The starting design is an 80-residue minibinder that lays two of its helices against a largely helical surface of an RNA polymerase sigma factor from Verrucomicrobiota. All structures and changes in binding described here come from computation, not experiment.

Target sequence, possibly a single domain: MPSIPEDDPTGVSDEALMECLQQGQDYALAALMERWEVSMKVLLLRLGVPLSDIEDIAQEAFLRLYRSREKYRVGAPFKPWLLTIAGNLARNRLRWRLRRREESIQALDSDLVGGFDLEDQSAPNAPAEIEKKRRGAVVQSAINALPRRLREALVYVEIEDLTYRQAAQVAGCSEKAIETRLYRAKQSLRSTLRSLWVD

Starting binder: MLSRRDKRKVKFYYRLFKLMFEDNMKRVKKRGDDESEEDTIEKVTKIIRHFMIKQNIDPRITNIFIKLIRKLFKEYIDDR

Predicted structure:
């Protein structure tokens, strides 16, 4: 019978850890949390979740993972399954905030708060590093300005490297919808980023 | 002094403990195992302690939390 050590089981795939968790080896959850906690928080931020909610939503995602572990299909890629859980929670939280603040011009406010990635204020020593930070800030601002569904498609496919099928599963839409959303997202980004393509 | 970050982690581990305990009790019943409710409390307590240690939570806070959880869930079982 396969078992998993209580410590970090380096070399054990995420898919194997999920199988162990399904078999009642609850220590497997600790390994998954250690591997994915930071990546999940970064994903949630890229999806537009406010910093104040990130910790709570990440915690809820891991509780949901444990509660729903029997729904994970043995051998299926773990990352898309986890991102489905996190994405659903993010959408629910964003929808809840929008309803509370009323239907509004809030999309314009989020467009103006495009300085999210400016928190990395390390002192660059070279002109190339200064230009890379400036371009990074503009790119992130443009991504934040996208409508949610376009932003999700871009993040899932281009940043998280999901296939169109996987991204469709995570987003809860058809593969055709992902293709269309990604095209529109890239067109919007191209228009916004035209000033940065001169290198 | 218990920081806002530590309070949030303690709340998470309480929720995780409750979830794991309830789930393990269902597994014991479903499989027909002889594991007692007290054995299940001890089993889940060890797992949660492991998680808290890996998160570098102050050992004093960890010990107090584990003691409190054991007491609360033993009282829960006794009241049933």
């Amino acid at each position: 019978m396969p078992s998993i050590p209580e410590d970090d089981p380096t070399g054990v795939s995420d898919e194997a850890l999920m199988e162990c968790l399904q078999q009642g080896q609850d220590y497997a959850l600790a390994a998954l949390m250690e591997r994915w906690e930071v990546s999940m928080k970064v994903l949630l931020l890229r999806l537009g979740v406010p910093l104040s909610d990130i910790e709570d939503i990440a915690q809820e995602a891991f509780l949901r993972l444990y509660r729903s572990r029997e729904k994970y299909r043995v051998g299926a890629p773990f990352k898309p399954w986890l991102l489905t859980i996190a994405g659903n929670l993010a959408r629910n939280r964003l929808r809840w905030r929008l309803r509370r603040r009323e239907e509004s011009i809030q999309a314009l406010d989020s467009d103006l708060v495009g300085g999210f990635d400016l928190e990395d204020q390390s002192a660059p020593n070279a002109p190339a590093e200064i230009e890379k930070k400036r371009r990074g800030a503009v790119v992130q601002s443009a991504i934040n300005a996208l409508p949610r569904r376009l932003r999700e498609a871009l993040v899932y496919v281009e940043i998280e490297d999901l296939t169109y099928r996987q991204a469709a599963q995570v987003a809860g839409c058809s593969e055709k919808a992902i293709e269309t959303r990604l095209y529109r997202a890239k067109q919007s980004l191209r228009s916004t980023l035209r000033s940065l393509w001169v290198d | 002094m218990l920081s806002r970050r530590d309070k949030r982690k303690v709340k998470f581990y309480y929720r995780l403990f409750k979830l794991m305990f309830e789930d393990n009790m269902k597994r014991v019943k479903k499989r027909g195992d002889d594991e007692s409710e007290e054995d299940t409390i001890e089993k889940v307590t060890k797992i949660i302690r492991h998680f808290m240690i890996k998160q570098n939570i102050d050992p004093r806070i960890t010990n107090i939390f584990i003691k409190l959880i054991r007491k609360l869930f033993k009282e829960y079982i006794d009241d049933r």

From the binder's first helix, F12, L16, L19 and M20 cover a hydrophobic patch formed by the target's L29, M33, L63 and Y66. Around them, binder R8, R15, D23 and R27 form salt bridges with target D56, E60, R69 and D26, respectively. From the second helix, I47 and H50 meet target Y27, F51 rests against target L29, A30 and M33, and K54 pairs with target E34. Each variant below makes its swaps in the running best, initially this design, and is compared with it.

What happens with R8→E and L16→R, both in the first helix?

Prediction: Affinity is expected to fall sharply. The variant cannot be placed reliably on the target, so its contacts are unknown. R8 pairs with target D56, which could repel a glutamate, while arginine at 16 would bring a charge between the target's hydrophobic L29 and L63. Either could contribute, and the starting design stays.

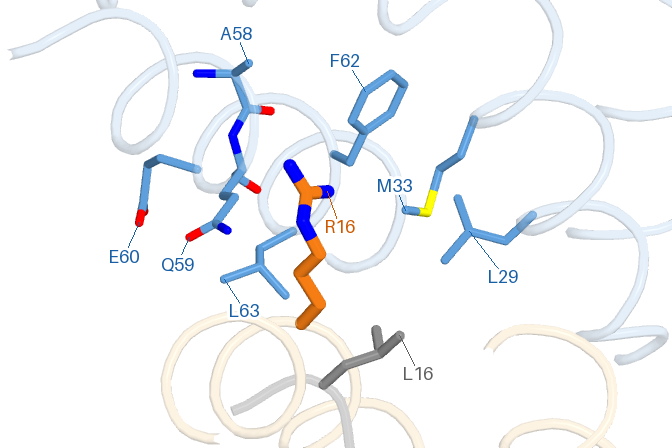
L16→R laid onto the earlier design's pose near target L29, M33 and L63, with the old side chain gray, the new one orange and target residues blue. Each close-up shows one of several predicted models, with close polar atoms joined by dashes; the discussion ignores those that don't recur across predictions.

How do H50→Y and F51→I affect the second helix's hold?

Prediction: The pair is expected to enhance affinity. Y50 gives up histidine's hydrogen bond to the backbone of target E6, but keeps target Y27 and adds A30. The smaller I51 retains target A30 and M33 while losing L29. The larger ring and smaller neighbor may fit better together, though neither can be credited alone. This variant becomes the running best.

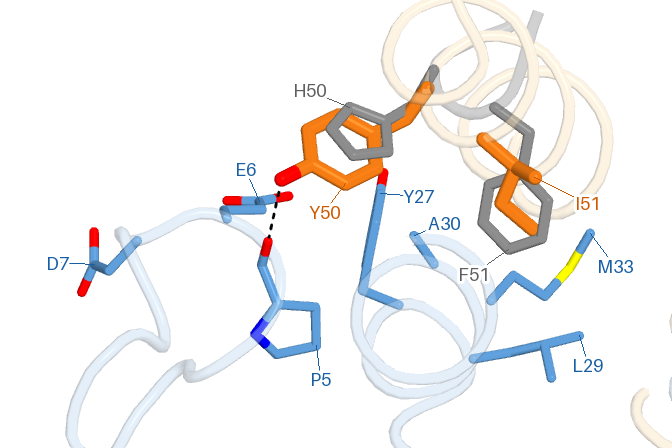
H50→Y and F51→I beside target E6, Y27, L29, A30 and M33.

What about R27→I with Q55→E?

Prediction: A large reduction in affinity is expected. Binder R27 touches target G24 and forms a salt bridge with D26, whereas isoleucine holds no lasting contact. The new glutamate still meets target M33 but puts a negative charge near target E37. Lost attraction and added repulsion probably combine, and neither swap is kept.

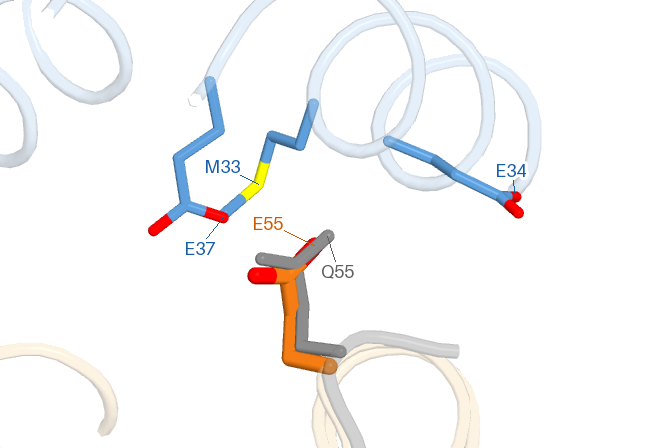
Q55→E near target M33, E34 and E37.

How does the binder fare with R8→E and I51→L?

Prediction: These swaps are expected to reduce affinity. R8 only grazes target D56 in the running best, but E8 sets a like charge beside it. L51 trades target M33 for L29. Elsewhere, binder M20 loses target L29, and binder R27 and K54 lose their salt bridges. Repulsion and altered packing are both plausible causes, and the variant is dropped.

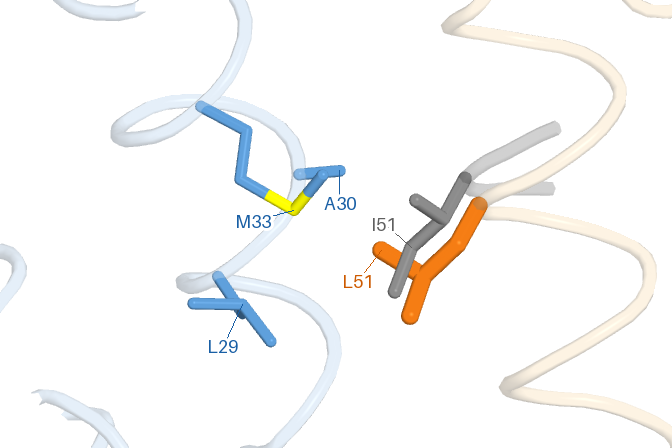
I51→L among target L29, A30 and M33.

And if the arginines change, as R8→Y and R27→K?

Prediction: Weaker binding is expected. Y8 finds target E55, but K27 loses arginine's contacts with target G24 and D26 while remaining near the positive R69. Binder K54 gains target A30, and M20 loses L29. Arginine's reach and broad charged tip may matter at 27, although the tyrosine could share the blame. Both arginines stay.

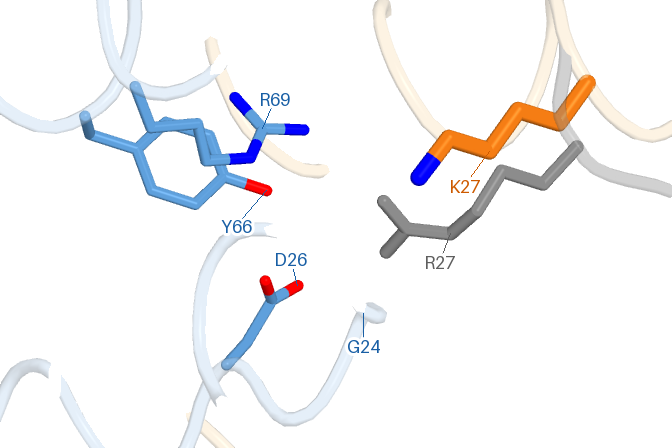
R27→K with target G24, D26, Y66 and R69.

What follows from I47→D and Y50→M?

Prediction: The expected result is a steep drop in affinity. I47 lies against target D26 and Y27, and aspartate replaces that packing with a like charge near D26. M50 does not maintain tyrosine's contacts with target Y27 and A30. Binder R27 also loses target G24 and D26, so the disruption seems to spread to the first helix. The running best stands.

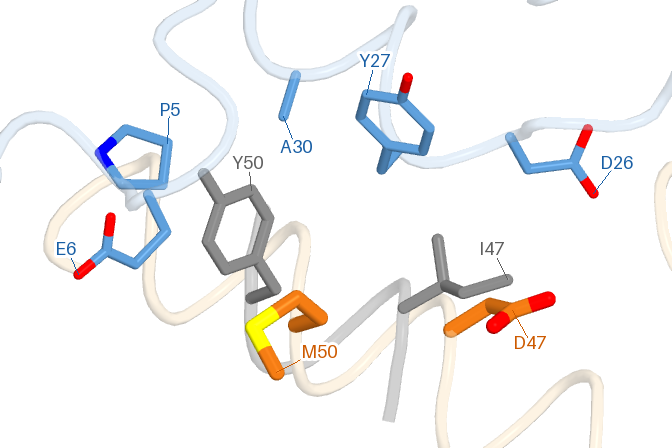
I47→D and Y50→M near target D26, Y27 and A30.

What is the effect of F12→E alongside Q55→I?

Prediction: Together they are expected to reduce affinity greatly. The F12 ring spans target M33, Q59 and L63, while glutamate keeps only Q59 and approaches the negative D56. I55 adds target E34 to its M33 contact. Exchanging a well-packed ring for a repelled charge is the likelier cause, and the pair is discarded.

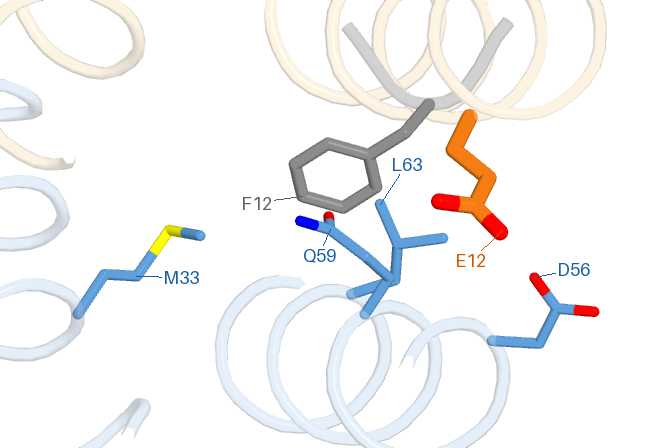
F12→E beside target M33, D56, Q59 and L63.

Where do D23→S and Q55→M leave the design?

Prediction: Affinity is expected to rise. Binder D23 pairs with target R69 but also sits near the negative D26. Serine removes that conflict, hydrogen-bonds to R69 and touches target Y66. M55 extends from target M33 to E34 and E37, plausibly lying along their carbon stems without adding charge. Although binder K54 loses its salt bridge, this is the new running best, with both swaps carried forward.

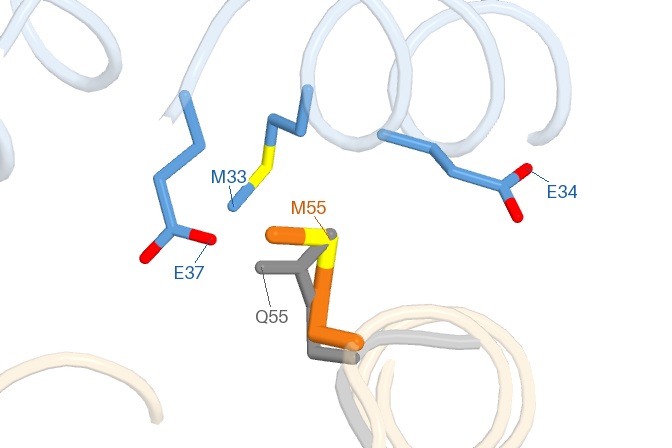
Q55→M alongside target M33, E34 and E37.

What do the loop swaps D34→K and S36→T do?

Prediction: Affinity is expected to stay about the same. Neither binder position holds a contact with the target before or after, which probably explains why even a charge reversal matters little. The running best is unchanged.

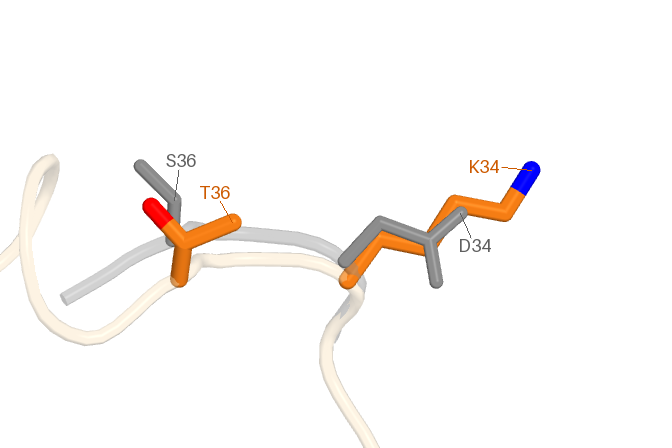
D34→K and S36→T, with no target residue close enough to be drawn.

How about N24→H with F73→M?

Prediction: No appreciable change in affinity is expected. Histidine preserves asparagine's hydrogen bond to target D26, and position 73, in the binder's third helix, stays clear of the target. Binder M20 loses target L29 without evident cost. The swaps are not adopted.

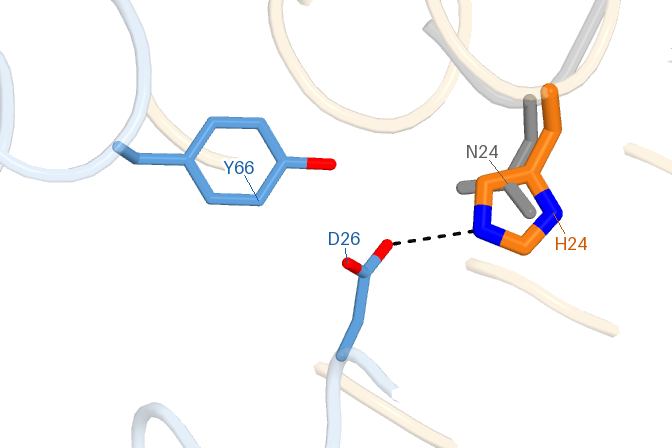
N24→H near target D26 and Y66.

What comes of K54→R and I66→L?

Prediction: The pair is expected to leave affinity much as it is. K54 only brushes target A30 and E34, and arginine establishes a salt bridge with E34. Binder position 66 is away from the target with either residue. Water may compete for the new bridge and limit its worth. Neither swap is kept.

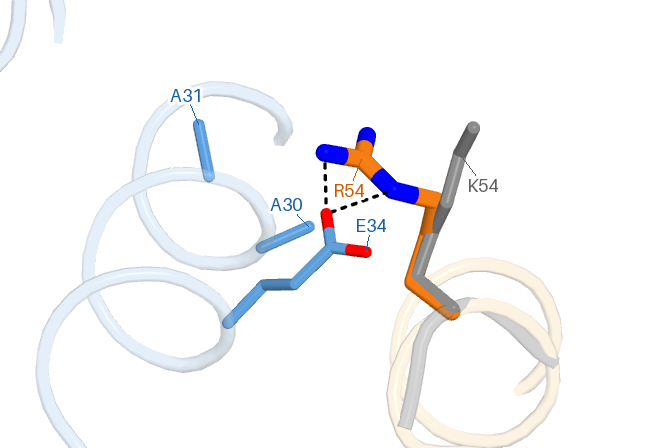
K54→R beside target A30, A31 and E34.

And when R15→K accompanies K54→R?

Prediction: Expected affinity is roughly level. K15 still touches target L63, losing both arginine's salt bridge with E60 and its closeness to the positive R67. R54 pairs with target E34 and lies against A30. Since the previous variant with R54 is also level, lysine appears tolerable at 15. The running best remains.

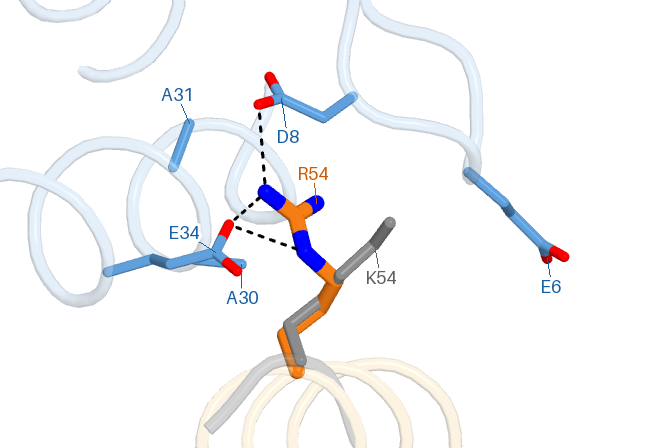
K54→R with target A30, A31 and E34, and E6 and D8 also drawn.

What happens with the aromatic swaps R15→W and I51→F?

Prediction: They are expected to reduce affinity substantially. W15 retains target L63 but loses the bridge to E60. F51 meets target L29, A30 and M33, as I51 now does. Elsewhere, binder M20 loses target L29, M55 loses E37, and K54 regains its bridge. Because K15 does without E60, bulk or loss of positive charge is a likelier problem than that bridge alone, but the contacts do not settle it. Both swaps are dropped.

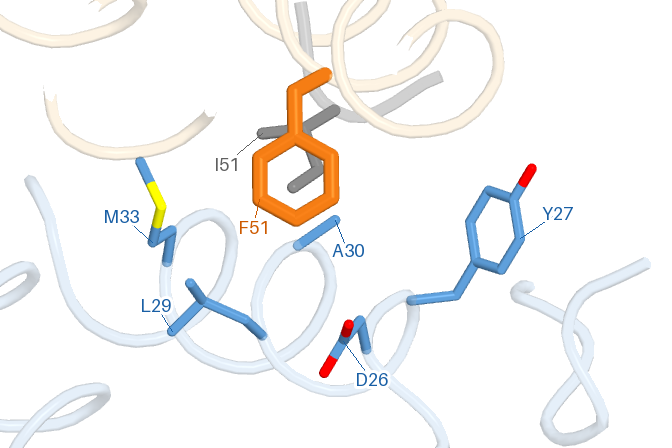
I51→F near target Y27, L29, A30 and M33.

How do the neighboring swaps F12→I and Y13→Q play out?

Prediction: Much weaker binding is expected. I12 touches target Q59 but no longer reaches M33 or L63. Q13 loses tyrosine's faint contact with target M33, and binder M55 loses target E37. With the earlier glutamate variant, this suggests that position 12 needs size and reach as well as hydrophobicity, though neither variant changes it alone. The running best holds.

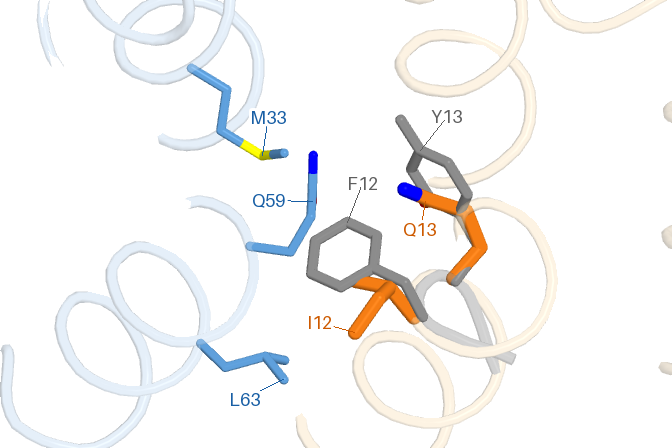
F12→I and Y13→Q facing target M33, Q59 and L63.

What about S23→D together with K46→A?

Prediction: Affinity is expected to hold steady. Aspartate restores the salt bridge with target R69 in place of serine's hydrogen bond and Y66 contact. Binder position 46 skims target Y27 either way. This hints that M55 contributes more than S23 to their earlier joint gain, although the alanine clouds the comparison. Neither swap is taken up.

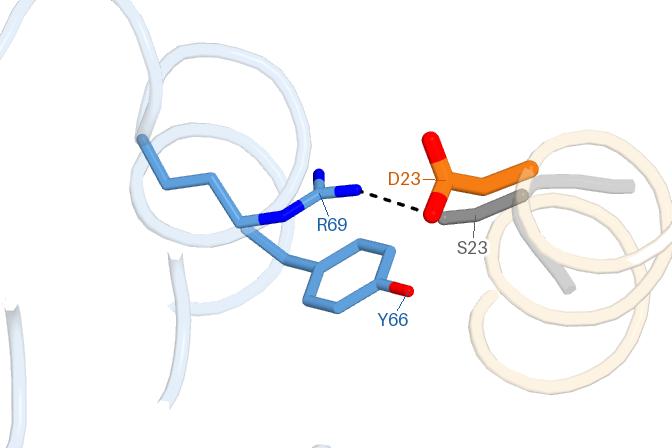
S23→D beside target Y66 and R69.

What is the result of R8→K and I47→V?

Prediction: Little difference in affinity is expected. K8 forms a salt bridge with target D56, which arginine only grazes, and the shorter V47 still meets target D26 and Y27. Each swap preserves the chemistry of its position, which may explain the tolerance. The running best stays.

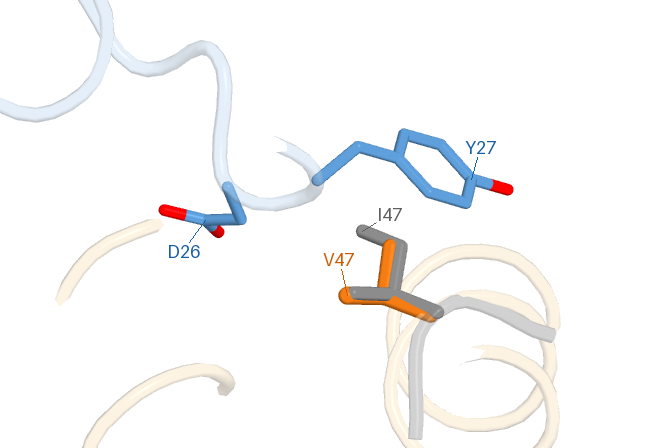
I47→V against target D26 and Y27.

How does the design respond to K9→F and N24→A?

Prediction: These swaps are expected to have no real effect on affinity. Position 9 exchanges a glancing contact with target E55 for one with Q59, and A24 gives up the hydrogen bond to target D26. Binder R8 gains target Q59, while S23 loses Y66. The hydrogen bond appears dispensable here, and the swaps are left behind.

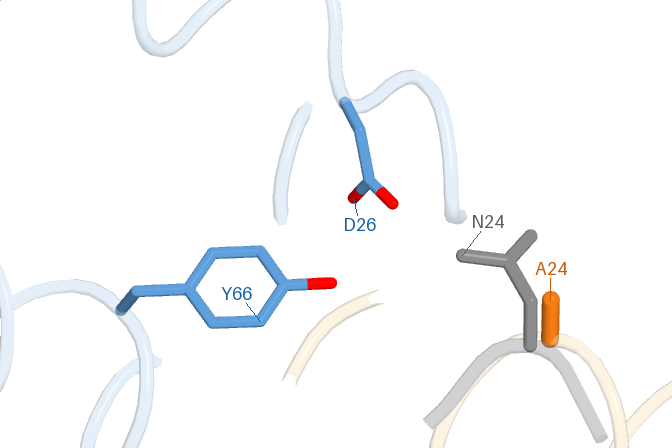
N24→A near target D26 and Y66.

What do the alanine swaps R5→A and I51→A do?

Prediction: Affinity is expected to remain similar. A5 loses a marginal contact with target E55, and A51 merely brushes target A30, where isoleucine covers L29, A30 and M33. Binder Y13 settles against target M33 and K54 pairs with target E34, perhaps compensating. Neither swap is retained.

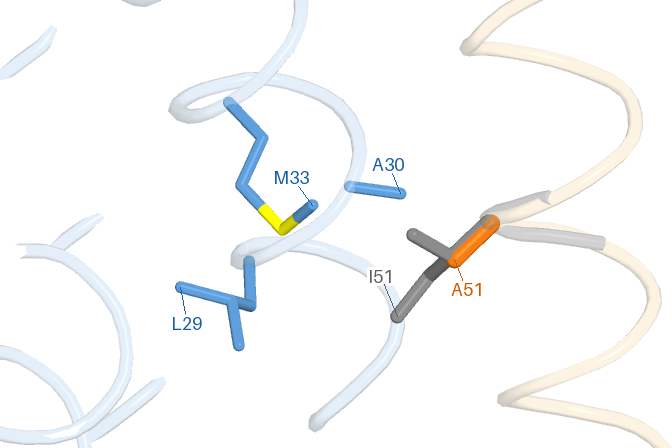
I51→A facing target L29, A30 and M33.

The best design overall carries D23→S, H50→Y, F51→I and Q55→M. It is expected to bind more tightly than the starting design, and its interface is modelled with confidence.

Final binder: MLSRRDKRKVKFYYRLFKLMFESNMKRVKKRGDDESEEDTIEKVTKIIRYIMIKMNIDPRITNIFIKLIRKLFKEYIDDR

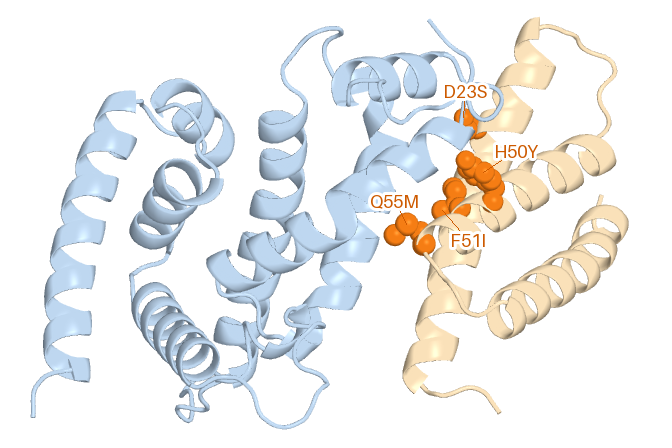
The whole final complex, with the target pale blue, the binder pale orange and the side chains that differ from the start as orange spheres.

The predictions favor a hydrophobic binder face over the target's L29, M33, L63 and Y66, with a large ring at binder position 12 and nonpolar side chains at 16, 19 and 20, though the last two go untested. On the second helix, they favor isoleucine or valine at 47 and tyrosine at 50 against target Y27, and methionine at 55 along target M33, E34 and E37. Position 51 accepts isoleucine or alanine, while leucine and phenylalanine appear only in less favored designs.

At the rim, the predictions favor arginine at binder position 27 near target G24 and D26, arginine or lysine at 8 and 15, and serine or aspartate at 23 facing target R69. Extra salt bridges from 8 or 54 bring no clear predicted gain. Because the swaps come in pairs, individual preferences remain inferences, but the pattern argues against acidic residues at binder positions 8, 12, 47 and 55, near the target's own acids, and against a charge at 16, tryptophan at 15 or a smaller side chain at 12.